The target is a DNA-binding Lrp family transcriptional regulator.

Target sequence: MKPIFVQLQCEPGKTYDVADAIYKTELVSELYSTSGEYDLLLKVYLPQEEDIGKFINQNIVNIPGIVRSLTTLTFTAF

Starting nanobody, numbered sequentially along the chain: QLQLVESGGGLVQAGGSLRLSCTASGRIYSMGWFRQGPGKEREFVASIAGTAGSTYYADSVKGRFTISRDNAKNTLYLQMNSLKSEDTAVYYCAKLRPPDEDFDDDPVGYADVWGKGTRVTVSS

In silico complex, binder last:
């Protein structure tokens, strides 16, 4: 499996509600609150053949309170 | 306390099909099927994760087995097609922790709760 990273911007006052919903999915290996333009950072391990865009749309973006998301693919771990 | 109950095991001829079910006593997002053949260690078969059901399969069953789930019934399925004698095993469903970089090395270590198992025998 390979990791991807997802950053989420949340509605004001909704960050912890979104984090709780994500935690309860049991999909993410790591979940952090962050400073800057985004509020949450997710690390997710997916099978190589997974359609990542479909995965994000069906499991993450549908959670109430998310304004936007940014998905970062990874290539090489150093 | 989470409980998992498998059903649907039995005797089937090689080339045949069988569908296993696993009913959970509560809501689970990350689940999988494992099996233990005679004299062998328990091995990973397939997993499904998330609300939409992201799937992952062992190479030995890929293309022959399909994992699926009915979230309304808290029930996990394993459709087994083109069965071979080497598929003979006790099949277990399990609740899984989220995968990380070590999952492929030891999938059994990610199972938190096990069912009691259901026996599948494939005759030639």
């Amino acid at each position: 499996m390979k990791p991807i990273f997802v950053q989420l911007q949340c509605e004001p006052g909704k960050t912890y509600d979104v984090a709780d919903a994500i935690y309860k999915t049991e999909l993410v290996s790591e979940l952090y609150s962050t400073s800057g333009e985004y509020d949450l950072l997710l690390k997710v391990y997916l099978p190589q053949e997974e359609d990542i865009g479909k995965f994000i749309n069906q499991n993450i973006v549908n959670i109430p309170g998310i304004v936007r998301s940014l998905t970062t693919l990874t290539f090489t771990a150093f | 306390q989470l409980q998992l109950v498998e059903s649907g095991g039995g005797l089937v001829q090689a080339g045949g099909s069988l569908r296993l079910s696993c009913t959970a006593s509560g809501r689970i997002y990350s689940m999988g099927w494992f099996r233990q053949g005679p004299g062998k260690e328990r091995e990973f078969v397939a997993s499904i994760a998330g609300t939409a059901g992201s799937t992952y399969y062992a190479d030995s069953v890929k293309g022959r087995f399909t994992i699926s789930r009915d979230n309304a019934k808290n029930t996990l399925y394993l459709q087994m097609n083109s069965l071979k004698s080497e598929d003979t095993a006790v099949y277990y469903c399990a609740k899984l922790r989220p995968p990380d970089e070590d999952f492929d090395d030891d999938p059994v270590g990610y199972a938190d709760v096990w069912g009691k198992g259901t026996r599948v025998t494939v005759s030639s």

All structures and binding outcomes described here are computed predictions, and none is an experimental measurement.

The first candidate combines A49I, S54L and D100S. In the starting binder, A49 grazes target L27, S54 hydrogen-bonds to target E50 and rests on F55, and D100 lies against target Y45. Predicted binding is much stronger, and this becomes the working design. L54 spreads across target L27, P47, E50 and F55, while I49 makes only marginal contact and S100 stays on target Y45. Leucine plausibly suits this largely nonpolar patch, although its contribution is not isolated.

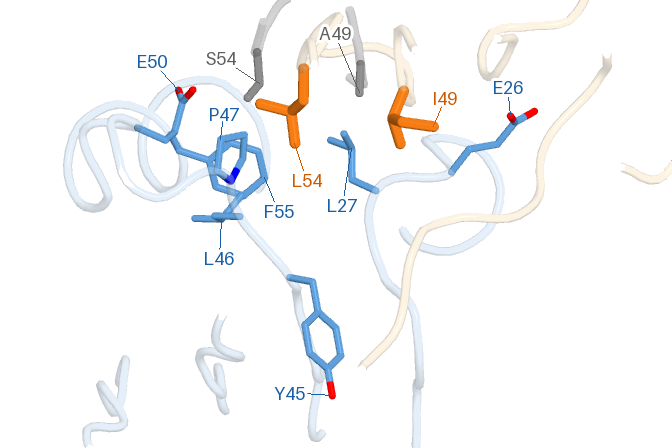
S54L and A49I near target L27, P47, E50 and F55, with old side chains gray, new ones orange and target residues blue. The close-ups each come from a single predicted structure, whose polar contacts are dashed; the text counts only contacts that most of the models share.

The next mutation, A52P, replaces an alanine resting on target L27. The candidate is predicted to bind more tightly and is carried forward. The pose shifts: P52 meets target Q58 and I49 reaches target P47, while binder S30 loses its hydrogen bonds to target E26. Proline may help by stiffening the loop.

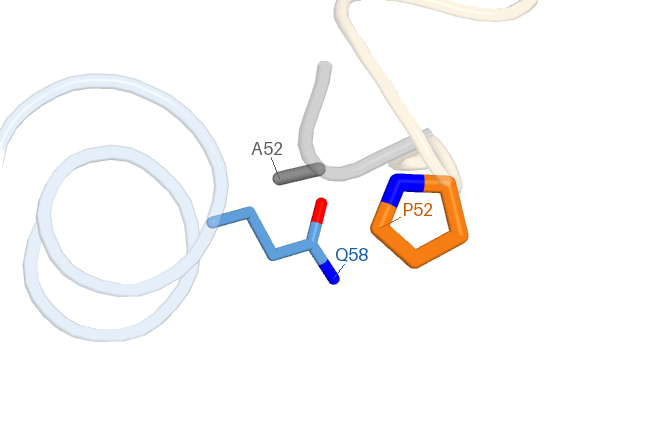
A52P beside target Q58, with the old binder overlaid on the new pose.

I49A and S100G trim side chains that contact target P47 and Y45, respectively. Predicted binding is much weaker. Both positions retain only glancing contact, and hydrogen bonds from the binder's G53 backbone to target Q58 and from binder Y56 to target D51 disappear. Lost packing at either site could be responsible.

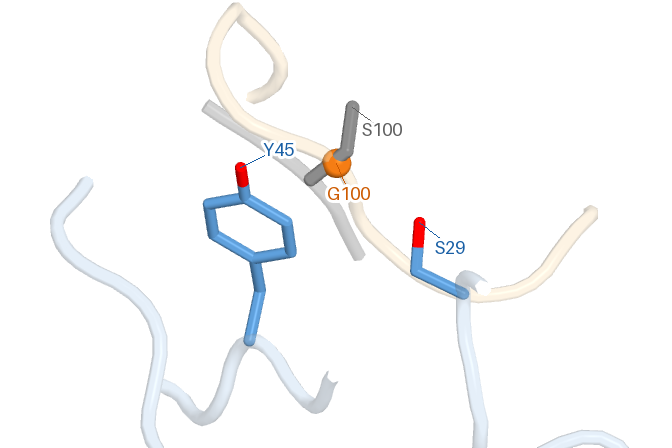
S100G beside target S29 and Y45.

S30L, P99V and D104Q alter a serine grazing target L27, a proline on target Y45 and an aspartate on target M1. Together they are predicted to destabilize the complex. V99 touches both target M1 and Y45, and the other two sites change little. The cost may lie elsewhere, since binder G53 loses its bond to target Q58 and binder P98 leaves target V28.

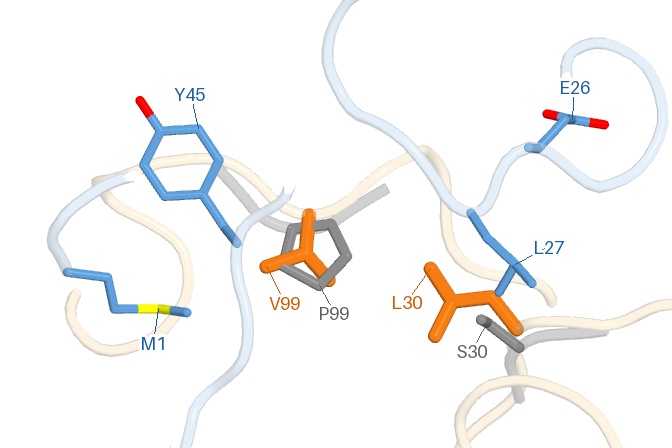
P99V and S30L with target M1, E26, L27 and Y45.

P52H, G53F and P99M replace two residues that engage target Q58 and the proline on target Y45. This candidate is predicted to bind much more weakly. H52 finds no stable partner, F53 meets target K54, and M99 moves to target M1. Proline and glycine probably support a loop shape that their replacements disturb.

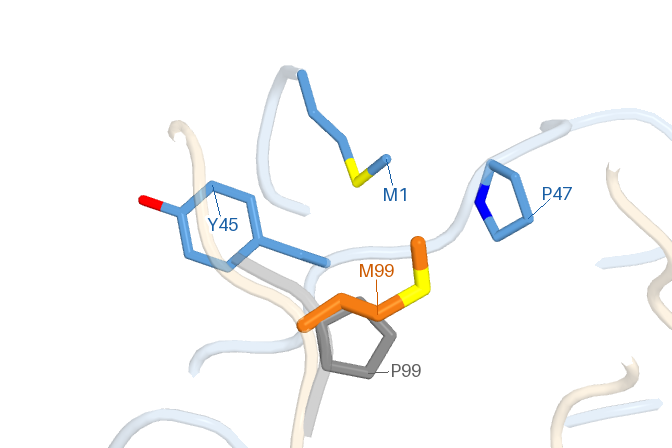
P99M with target M1, Y45 and P47.

P99L and F103Y change residues lying against target Y45 and M1, respectively. The pair is predicted to stabilize the complex greatly and joins the working design. L99 contacts target P47, Y103 remains on target M1, and binder I49 moves from target P47 to F55. Better distributed nonpolar packing is a plausible cause, though either mutation may contribute.

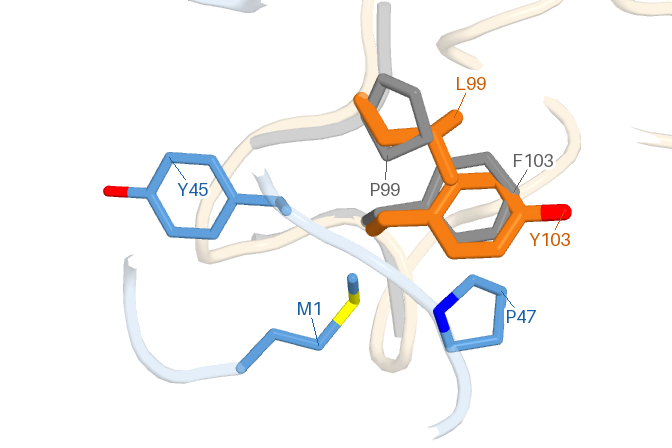
P99L and F103Y with target M1, Y45 and P47.

S100G, now alone, removes the side chain resting on target Y45. Predicted binding is essentially unchanged, and the working design keeps serine. G100 only brushes target M1 and Y45, so the serine contact seems dispensable. This points to I49A as the costly half of the earlier pair, although the background has since changed.

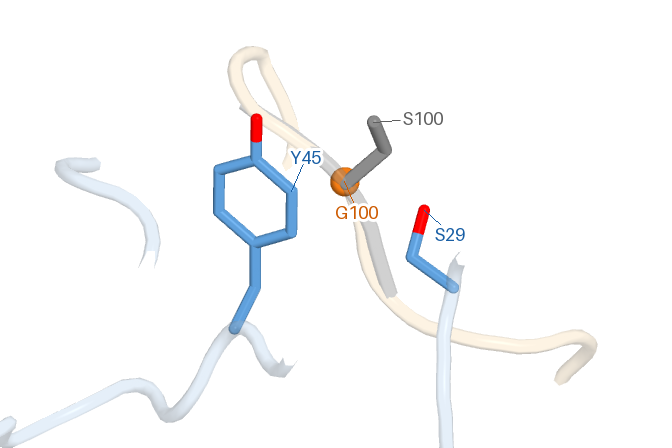
S100G near target S29 and Y45.

Y103F and D104T alter two residues that contact target M1. Predicted binding is weaker. Both replacements keep that contact and F103 adds target P47, so the local contacts do not explain the result. Farther away, binder I49 leaves target F55 and binder Y56 loses packing against target D51, which may matter more.

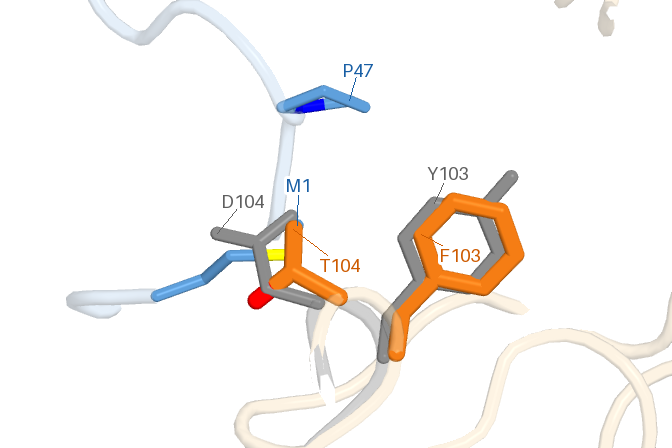
Y103F and D104T with target M1 and P47.

T51I and D104Y replace a threonine with a backbone hydrogen bond to target N59 and the aspartate on target M1. The candidate is predicted to bind far more weakly. I51 lies against target T25 instead, and Y104 has no lasting contact. Binder P52 and G53 both release target Q58, suggesting a displaced loop.

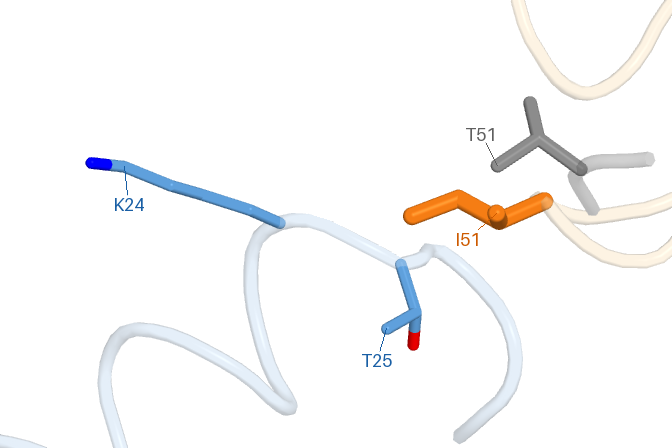
T51I near target K24 and T25, with the old binder overlaid on the new pose.

Y56R exchanges a tyrosine that lies across target P47, Q48 and D51 and hydrogen-bonds to the last of these. This single mutation is predicted to destabilize the complex severely. R56 retains only target P47 and forms no salt bridge with D51. The site appears to depend on a ring that positions a hydroxyl, which positive charge cannot replace.

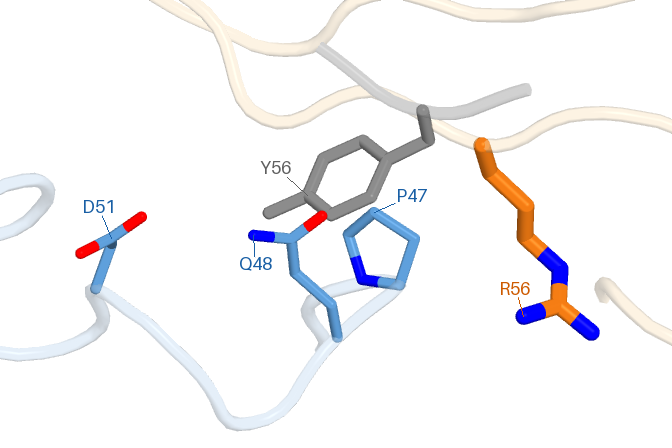
Y56R with target P47, Q48 and D51.

I49Y and S100G change residues touching target F55 and Y45, respectively. Predicted binding is much weaker. Y49 meets target P47, G100 makes only faint contact, and binder L54 loses target D51 and K54. Because S100G alone is neutral, the tyrosine is the likely cause, perhaps through crowding.

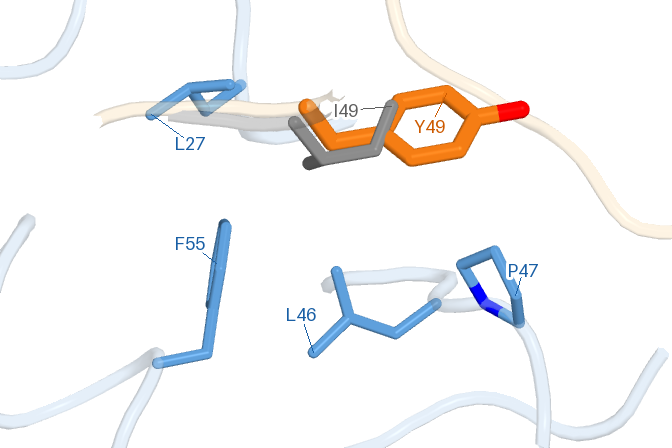
I49Y among target L27, L46, P47 and F55.

E101W replaces a glutamate that rests on target Y45 and shares a backbone-to-backbone hydrogen bond with target M1. The candidate is predicted to bind much more weakly. W101 preserves both interactions, yet the binder's hydrogen bonds to target Q58 and D51 are lost. The added bulk or missing charge may act indirectly.

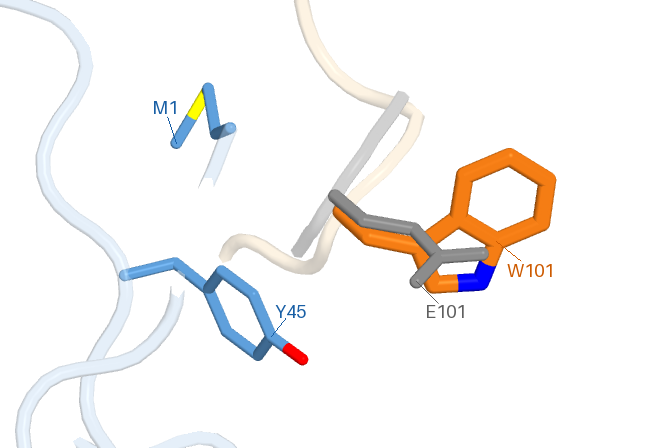
E101W beside target M1 and Y45.

L54Y and R97V alter the leucine covering target D51, K54 and F55 and an arginine grazing target E26. Predicted binding is far weaker. No reliable pose emerges, so new contacts cannot be assigned. Tyrosine may be too large for the leucine's site, but the loss of arginine could also matter.

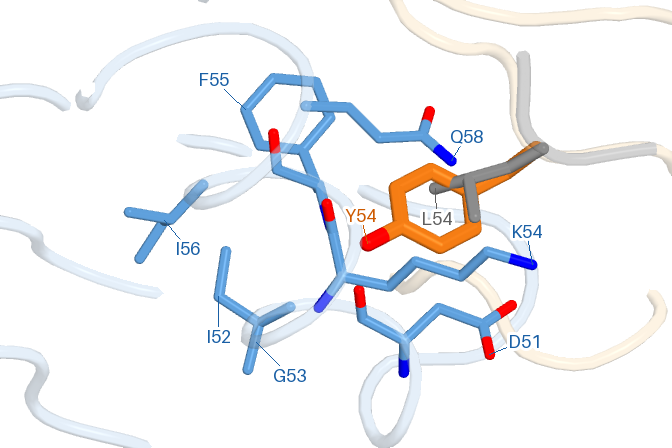
L54Y overlaid on the earlier design's pose, near target D51, K54, F55 and Q58.

I49M and Y56W replace the isoleucine on target F55 and the tyrosine spanning target P47, Q48 and D51. They are predicted to destabilize the complex substantially. M49 reaches target L27, L46 and F55, but W56 keeps only target P47. As with Y56R, losing the tyrosine's interactions probably outweighs any added packing.

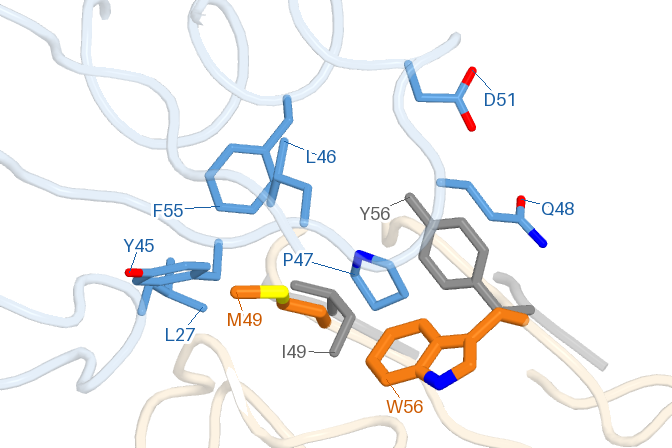
I49M and Y56W with target L27, L46, P47, D51 and F55.

P52Y, S100V and D104M change residues on target Q58, Y45 and M1, respectively. The candidate is predicted to bind much more weakly. In a shifted pose, Y52 contacts target L27, Q58 and N59, while V100 and M104 scarcely reach the target. The larger ring may gain its contacts at the expense of the overall fit.

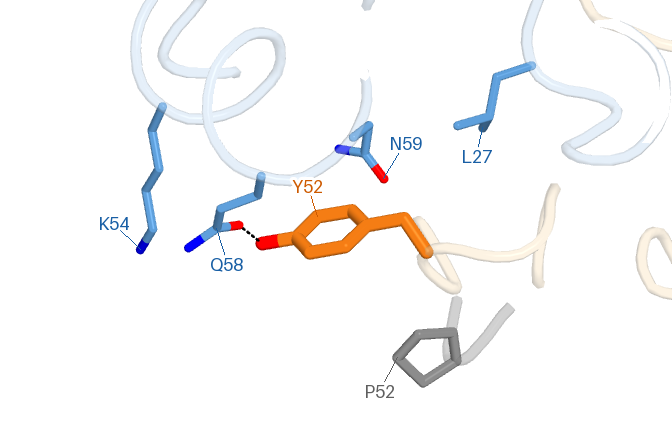
P52Y near target L27, Q58 and N59, with the old binder overlaid on the new pose.

Y56F, P98N and Y103W alter the tyrosine bonded to target D51, a proline on target E26 and the tyrosine on target M1. Predicted binding is much weaker. N98 gains a hydrogen bond to the backbone of target V28 and W103 adds target P47, but F56 loses target D51. This again suggests that the hydroxyl at binder position 56 matters, without isolating it.

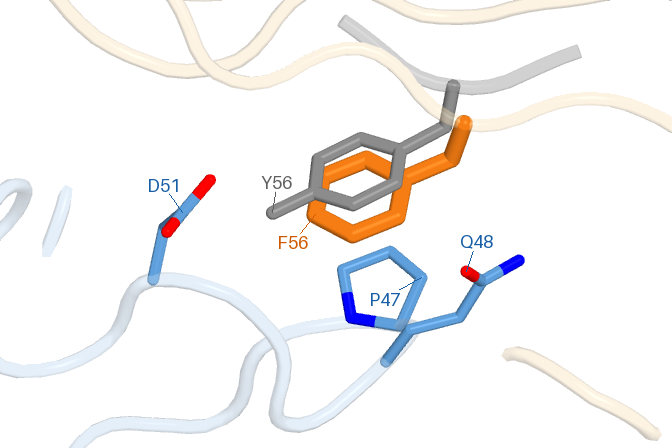
Y56F with target P47, Q48 and D51.

G53Q and L54N replace the glycine bonded to target Q58 and the leucine on target D51, K54 and F55. They are predicted to destabilize the complex greatly. Q53 merely brushes target Q58, and N54 contacts only target E50. A polar amide probably covers the helix poorly, and losing glycine may strain the loop.

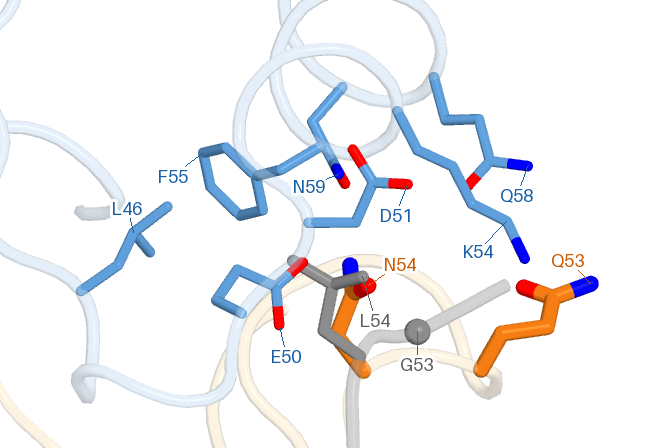
L54N and G53Q with target E50, D51, K54, F55 and Q58.

The best design overall carries A49I, A52P, S54L, P99L, D100S and F103Y, and is predicted to bind much more tightly than the starting nanobody, with a confidently modelled interface.

Final sequence: QLQLVESGGGLVQAGGSLRLSCTASGRIYSMGWFRQGPGKEREFVASIIGTPGLTYYADSVKGRFTISRDNAKNTLYLQMNSLKSEDTAVYYCAKLRPLSEDYDDDPVGYADVWGKGTRVTVSS

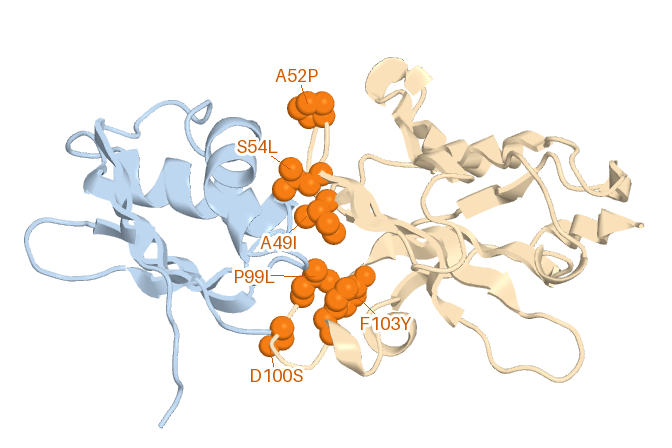
The final complex, with the target pale blue, the binder pale orange and side chains that differ from the start as orange spheres.

Against this target, the predictions favor an interface built around binder positions 49 to 56. Medium-sized aliphatic residues, I49 and L54, cover target F55. P52 and G53 hold the loop against target Q58, T51 makes a backbone hydrogen bond to target N59, and Y56 offers a ring to target P47 and Q48 and a hydrogen bond to D51. On the other side, binder K95 forms a salt bridge with target E26, although it is never varied. The models also favor leucine at 99 against target P47, serine or glycine at 100 near target Y45, and E101, Y103 and D104 around target M1.

The predictions disfavor replacing binder Y56 or placing tryptophan at 101, the two warnings supported by single mutations. Combined mutations argue, less directly, against alanine or tyrosine at 49, aromatic residues at 52 to 54 and small polar residues at 54. Extra contacts from larger side chains are not expected to help when they come at the cost of the hydrogen bonds to target D51 and Q58.